The target was a UspA domain-containing protein from Archaea.

Target sequence: MKKVLVAVDGSEYSERAFEYSFEDAKKLNHKLKILSVVQSTAYGGEILERALKSRVKRAEEFTEKLKKKAEKEGVDVDSKIITGVNVSTEIAKFAEENDYDLIVMGSRGKTELGTIHLGSVSEGVVRRAHCSVLIVR

Starting antibody Fv, numbered sequentially along its heavy (H:) and light (L:) chains: VH: EVHLVESGGALVKPGGSLKLSCAASGFEVSKRTMSWVRQTPDKRLEWVATIGRKESRIYYPDSVKGQFTISRDNAKNTLYLQMSSLKSEDTAMYYCSILRRRGMAYWGQGTSVTVSS VL: DVLMTQTPLSLPVSLGDQASISCKSSQSLQVVILALLREWYLQKPGQSPKLLVYKNFLRASGVPDRFSGSGSGTDFTLKISRVEAEDLGTYYCFQSFLISAAFGGGTKLEIK

The two are predicted to dock like this:
């Protein structure tokens, strides 16, 4: 059984990445987990901690929305929210520590000629990940 | 130094069975995802099995599903491929390999299996 | 299972030439999905395959920068900017996506 990690940030691009992986998980019996990494700063303090808690709550809301979508179609999907200074590093680290086979992410993409333009987070994940990375537009 | 040595290849008749071994050194087989890949006489490469760090993470292509079984013995640091109901199209050089963050970076030298009347 | 169509089957070159090898995946993707699941291998006679490129475009350790991978969707390409004698052999593309994995049929890079 393949383990698939879908990294989401609440954007419609990451939501499309989830929907793609969810449809494949239904067909292929994959174990799917939603990961959201909420960016924090190296200079943490009480004021920044309260702002971080607010962003974590928003992440909880959009990941729960995706889980409910999957539940309506009978697919059990787990989720995790973590915080970190470097989002791409945290995604790659989580995937490696938990033995994921595939990372799925959304991206805007900017070329119409078949050349990929990756955002900074997705490029960082591609370079750091121990496993294959699928970019969904 | 990572080293992989395949063995157990033989000439067998159609319908026969064979168990291949891949002796590993320089790493622990229990801590790596490992694969078998075969190369047929026309030089085509085919992935035929993968075993993850956990035994529940075993994968086969449809072409050999139900025919091949991958396993390992952690105490002997050895990977196995049990093959049954062998057919002429199973004739190939069989390689074991290690899956890492960079694909299949380590391969053995191979062991030859011939299925012929 | 995914079928990988690799072209050309044979690629005769002179040393110093540019070389280009293409692969197409039979996997029908309806959206522009950028599959960073592609690898390239070189097999020299009498040797096991060696990884050259992974994740479409990242070079494996020790692979010279004259090798570059590119592509998106179902199509991807390996280019060699200036062929050297050590580059001769058979090249294979490989795609792994979920539970499906396949090699291309191979391209023999050889001297004219």

Every structure and outcome here was predicted by a model, and none was measured.

The first candidate was H:R57H/L:F97D. In CDR-H2, H:Arg57 had formed salt bridges with the target's Asp99 and Asp101 and rested against Lys3, while L:Phe97 in CDR-L3 had packed on the target's Leu134. With these edits, the complex was predicted to form less readily, so the starting design remained the current lead. Neither new residue could be placed reliably. Histidine is mostly uncharged and aspartate suits a hydrophobic patch poorly, so either could have been responsible.

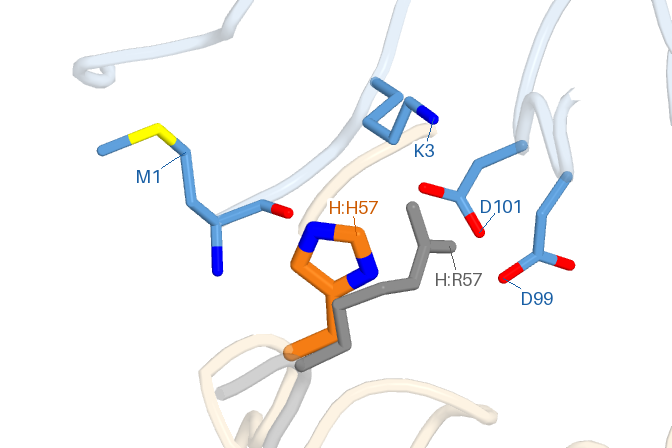
H:R57H, laid onto the earlier pose, near target Lys3, Asp99 and Asp101, with the old side chain gray, the new one orange and target residues blue. The close-ups each come from a single predicted structure, whose polar contacts are dashed; the description keeps to bonds found in a majority of the models.

L:L58R replaced a CDR-L2 leucine that had leaned on the target's Arg127. This variant's predicted affinity sank below the current lead's. Its pose was uncertain, but placing one positive charge beside another was a plausible cost.

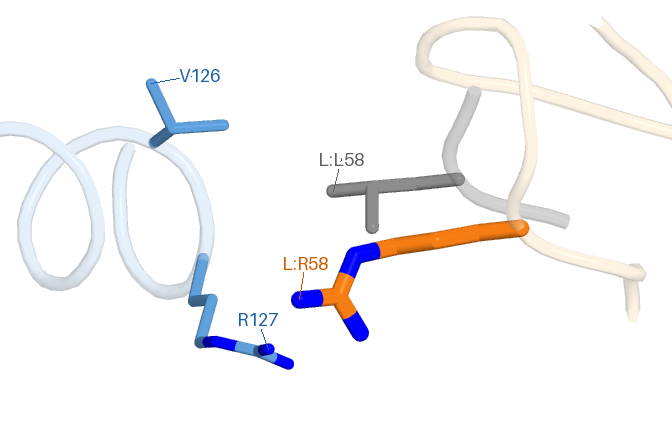
L:L58R with target Val126 and Arg127.

L:V31G removed a CDR-L1 side chain that had only grazed the target's Arg137. With this edit, predicted affinity rose, and the candidate became the current lead. The glycine made little contact itself, but L:Ile33 now packed on the target's Ile135 and L:Leu36 on Val133. Extra flexibility may have let the loop settle along that strand.

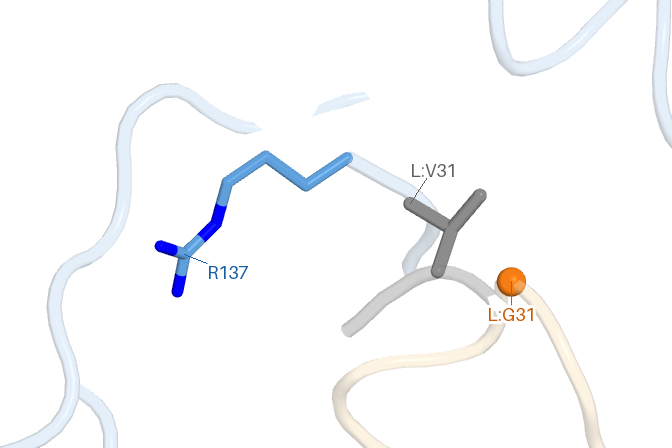
L:V31G with target Arg137.

L:L36P altered the same loop, where L:Leu36 had packed on the target's Val126 and Val133 and hydrogen-bonded to Val133, backbone to backbone. The edited binder was predicted to bind much less readily and was set aside. No dependable pose emerged. Proline lacks a backbone NH, which may have disrupted the strand pairing in this design.

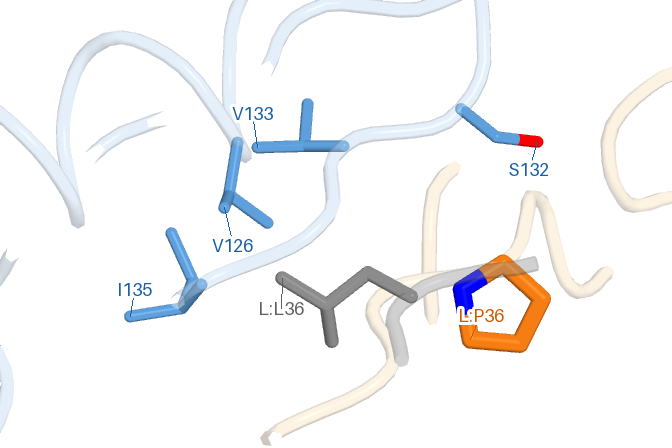
L:L36P with target Val126, Ser132, Val133 and Ile135.

H:G52K added a side chain at a CDR-H2 position that had made no lasting contact. In the modelling, it appeared to boost binding and was carried forward. The lysine lay against the target's Asp99 and formed salt bridges with Asp99 and Asp101, so its positive charge probably complemented this acidic loop.

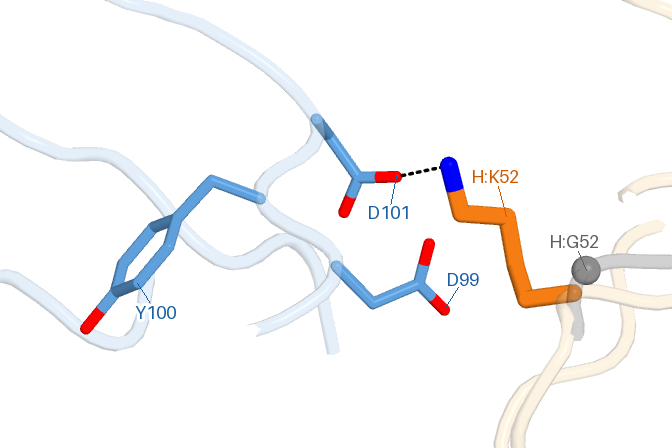
H:G52K with target Asp99, Tyr100 and Asp101.

H:R53Y/H:R101V exchanged two arginines. H:Arg53 had made a salt bridge with the target's Asp99 and a hydrogen bond to the Glu96 backbone. H:Arg101, in CDR-H3, had paired with Glu96, bonded to the Arg128 backbone and packed on His130. The resulting complex was expected to form less readily, and the edits were dropped. The tyrosine kept only the packing on Asp99, and the valine merely brushed the target. Lost charge pairing was the likely cause, though neither edit was tested alone.

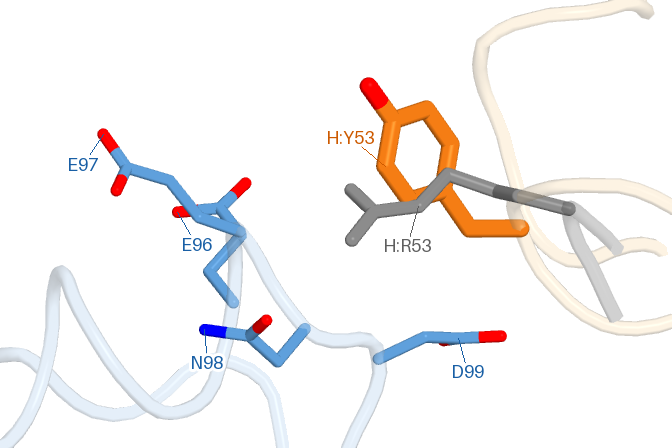
H:R53Y with target Glu96, Glu97, Asn98 and Asp99.

L:Q30M/L:G31D changed CDR-L1 residues at the interface's edge: L:Gln30 had skimmed the target's Tyr20, and L:Gly31 its Val136 and Arg137. Predicted affinity sank far below the current lead's. Neither replacement held a contact, and such faint losses did not explain so large a drop. Giving up the glycine's flexibility may have contributed.

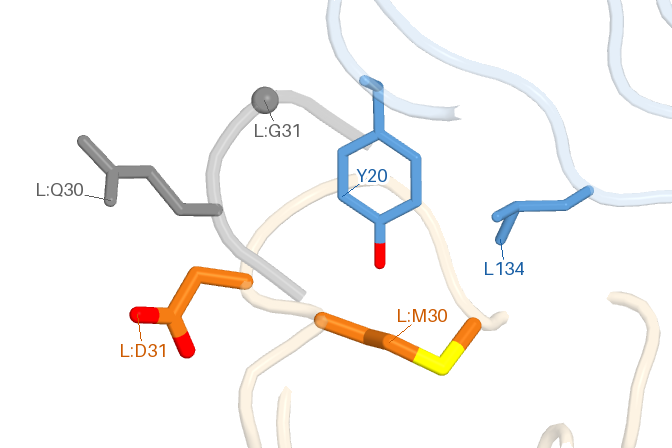
L:Q30M/L:G31D with target Tyr20 and Leu134, the old binder laid onto the new pose.

H:K54L/L:L98A edited CDR-H2 and CDR-L3. H:Lys54 had hardly reached the target's Asp99, while L:Leu98 had packed on Leu102 and bonded through its backbone to Lys2. With both edits introduced, computed affinity rose, making this the current lead. H:Leu54 packed on Asn98 and Asp99 and made a backbone hydrogen bond to Asp99, and L:Ala98 rested on Lys2. H:Arg53 lost its salt bridge but gained a bond to the target's Glu97 backbone. A closer fit of CDR-H2 may have helped, although the credit could not be divided.

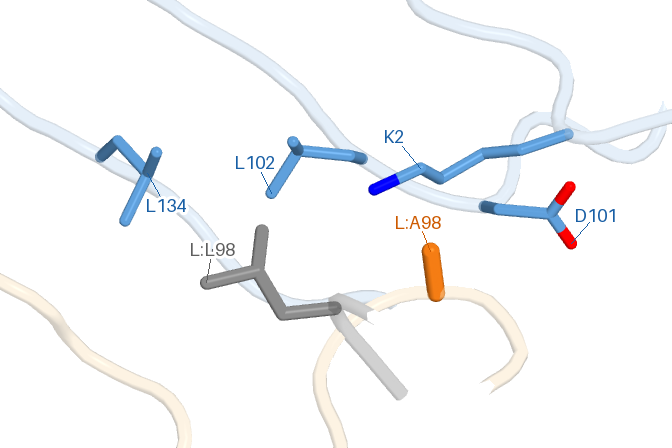
L:L98A with target Lys2, Asp101, Leu102 and Leu134.

H:R57E reversed the charge of the arginine that paired with the target's Asp99 and Asp101 but also sat close to the positive Lys3. This binder was predicted to bind far less readily and was discarded. The glutamate kept only the packing on Lys3. Facing the aspartates with another acid probably cost much more than relieving the repulsion from Lys3 could repay.

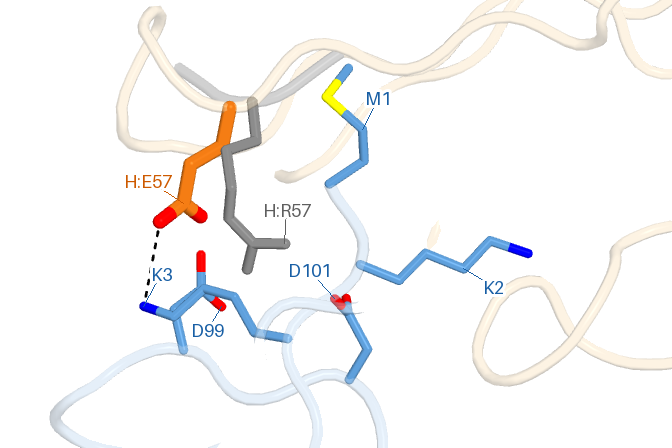
H:R57E with target Lys3, Asp99 and Asp101.

H:R57P took away the same arginine, which had also bonded to the target's Asp99 backbone. By the model's account, it compromised binding, and H:Arg57 stayed. The proline scarcely met Asp99, and H:Arg53 lost its hydrogen bonds to Glu97 and Asp99. The smaller penalty than with glutamate fitted the idea that removing the positive charge hurt and reversing it hurt more.

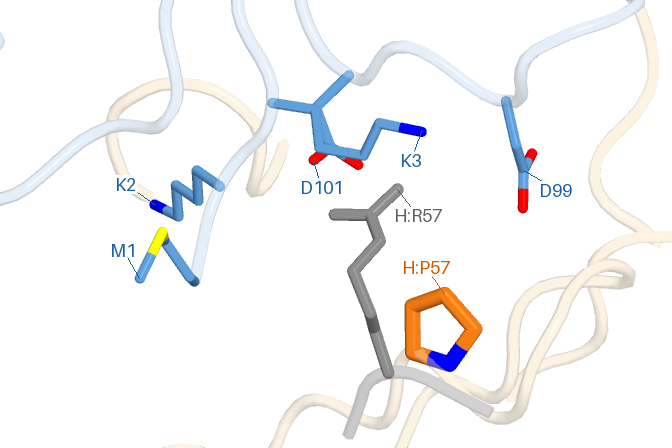
H:R57P with target Lys3, Asp99 and Asp101.

L:A98E put an acid where the alanine had packed on the target's Lys2. The complex was predicted to form less readily, so the alanine was retained. Yet the glutamate made a salt bridge with Lys2, packed on Leu102 and bonded through its backbone to Ser132. These contacts did not explain the outcome, though partly burying a charge near the target's Asp101 may have been costly.

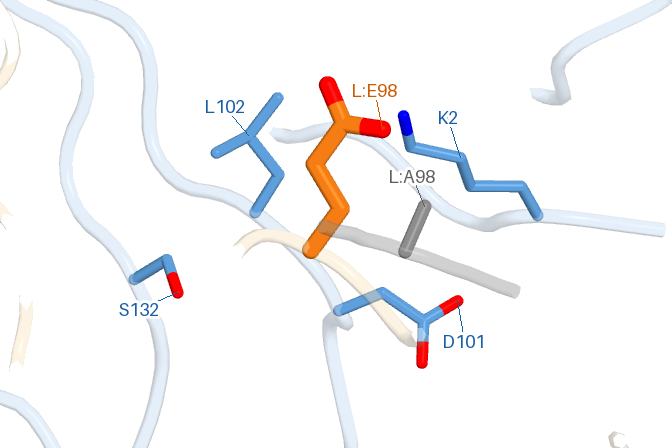
L:A98E with target Lys2, Asp101, Leu102 and Ser132.

L:G31T/L:A35S changed two small CDR-L1 residues. The glycine had lightly touched the target's Ile135 to Arg137, and the alanine Val133 and Leu134. The variant's modelled affinity fell below the current lead's. The serine kept the alanine's faint contacts and the threonine grazed only Tyr20, while L:Ile33 lost the target's Ile116 and L:Phe97 lost Leu134. Like valine, threonine branches near the backbone and may have constrained the loop, but the serine could have shared the blame.

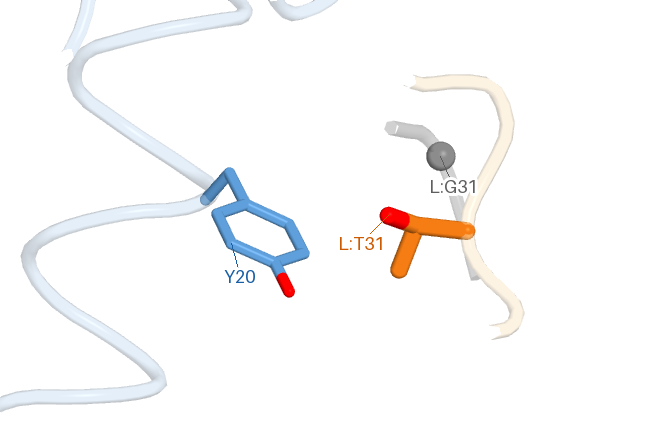
L:G31T with target Tyr20.

H:L54P replaced the leucine that had packed on the target's Asn98 and Asp99 and made a backbone bond to Asp99. With proline introduced, predicted affinity probably fell, and the edit was not kept. The proline only brushed Asp99, and neighbouring H:Arg53 lost hydrogen bonds, suggesting that the ring disturbed the loop's fit.

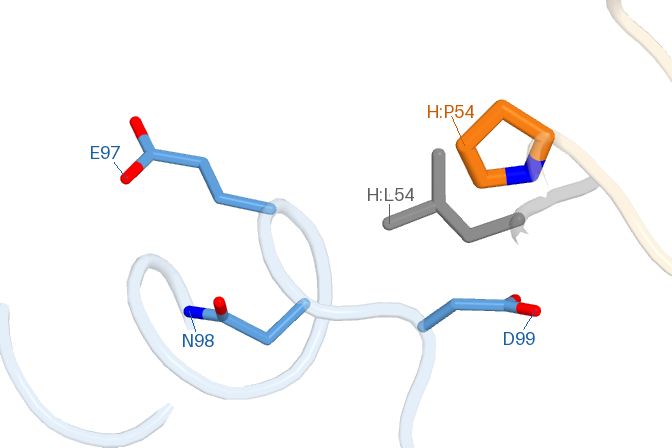
H:L54P with target Glu97, Asn98 and Asp99.

H:K52S/H:R102Y exchanged the lysine paired with the target's Asp99 and Asp101, along with a CDR-H3 arginine that had no persistent contact. The edited binder was expected to bind much less readily, leaving the current lead in place. The serine hydrogen-bonded to Asp99, the tyrosine grazed Arg127, and H:Arg57 lost its salt bridge to Asp99. Weaker charge pairing seemed the likeliest reason, though the tyrosine's part was unknown.

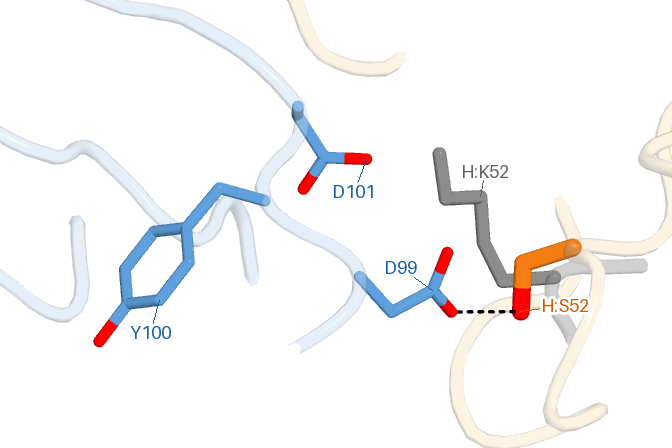
H:K52S with target Asp99, Tyr100 and Asp101.

H:K52N removed that lysine's salt bridges with no accompanying edit. In the calculations, it appeared to compromise binding severely, and H:Lys52 stayed. The asparagine offered only a hydrogen bond to the target's Asp101. Taken with the glycine and serine versions, this suggested that the position needed a positive charge with some reach.

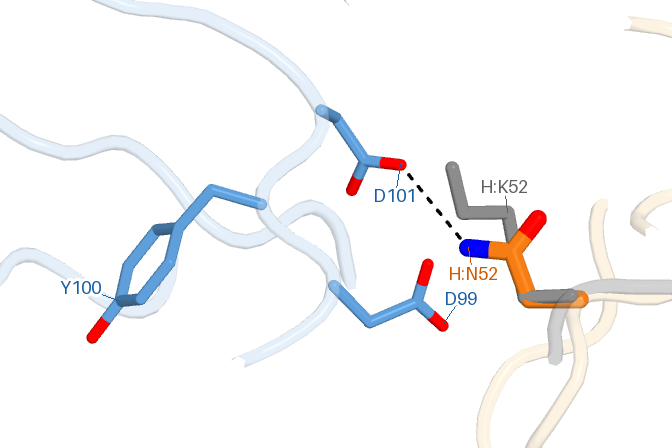
H:K52N with target Asp99, Tyr100 and Asp101.

H:R102N/L:L36P combined an edit of the non-contacting CDR-H3 arginine with a proline for L:Leu36, which still packed on the target's Val126 and paired with the Val133 backbone. This complex was predicted to form more readily and became the current lead. The asparagine made no steady contact and the proline only skimmed Ser132, but L:Ala35 took over the leucine's packing and backbone pairing. H:Glu55 also gained a salt bridge with the target's Lys31. CDR-L1 had apparently slipped along the strand by one residue. Why proline was accommodated now was unclear, since both H:R102N and the edits kept in the meantime distinguished this candidate from the earlier one.

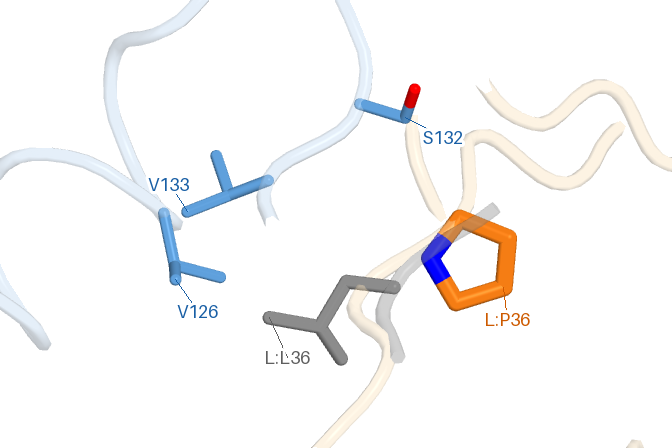
L:L36P with target Val126, Ser132 and Val133.

L:A35I/L:S96E enlarged the alanine now lying on the target's Val126 and Val133 and changed a CDR-L3 serine that had just reached Ser132. The variant's predicted affinity rose above the current lead's, and both edits were kept. The isoleucine preserved the packing and the backbone pairing with Val133, the glutamate remained peripheral, and L:Ala98 gained a backbone bond to the target's Lys2. Isoleucine favors strands and may have filled the hydrophobic site better, but its effect was not isolated.

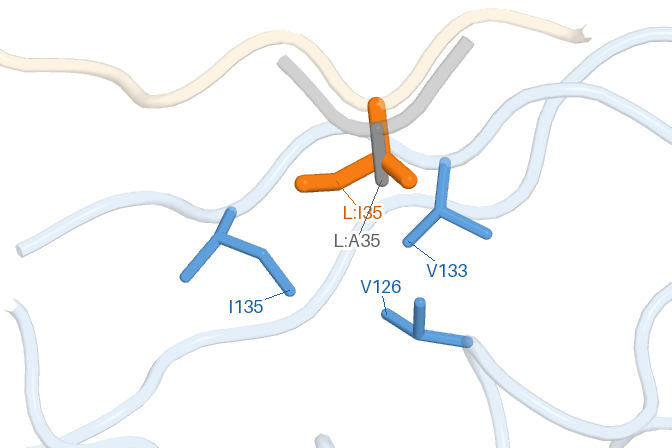
L:A35I with target Val126, Val133 and Ile135.

That candidate was the best overall, with a confidently modelled interface and predicted binding far better than at the start. It carried H:G52K/H:K54L/H:R102N/L:V31G/L:A35I/L:L36P/L:S96E/L:L98A.

Final sequence: VH: EVHLVESGGALVKPGGSLKLSCAASGFEVSKRTMSWVRQTPDKRLEWVATIKRLESRIYYPDSVKGQFTISRDNAKNTLYLQMSSLKSEDTAMYYCSILRRNGMAYWGQGTSVTVSS VL: DVLMTQTPLSLPVSLGDQASISCKSSQSLQGVILIPLREWYLQKPGQSPKLLVYKNFLRASGVPDRFSGSGSGTDFTLKISRVEAEDLGTYYCFQEFAISAAFGGGTKLEIK

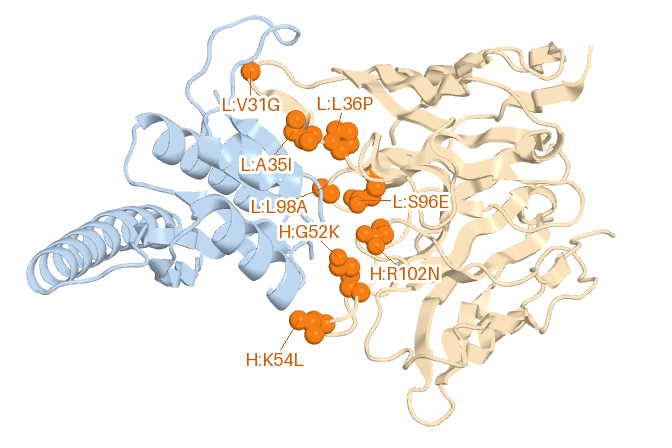
The whole final complex, with the target pale blue, the binder pale orange and the side chains that differ from the start as orange spheres.

The predictions favored a binder that met two kinds of target surface. At the acidic stretch of Glu96, Asp99 and Asp101, they favored long, positive side chains, most clearly H:Lys52 and H:Arg57. H:Arg53 and H:Arg101 gave support, and H:Leu54 packed alongside. Along the strand from Val133 to Val136, they favored backbone pairing and hydrophobic packing: L:Ile33 against Ile116 and Ile135, L:Ile35 against Val126 and Val133, and L:Val32, L:Leu34 and L:Phe97 around Leu134. Glycine was preferred at L:31, and alanine over glutamate at L:98.

The predictions disfavored neutral or acidic replacements at H:52 and H:57, arginine at L:58 beside the target's Arg127, and proline at H:57 and probably H:54. Proline at L:36 was favored only in a design where its neighbour took over the pairing with the target's strand.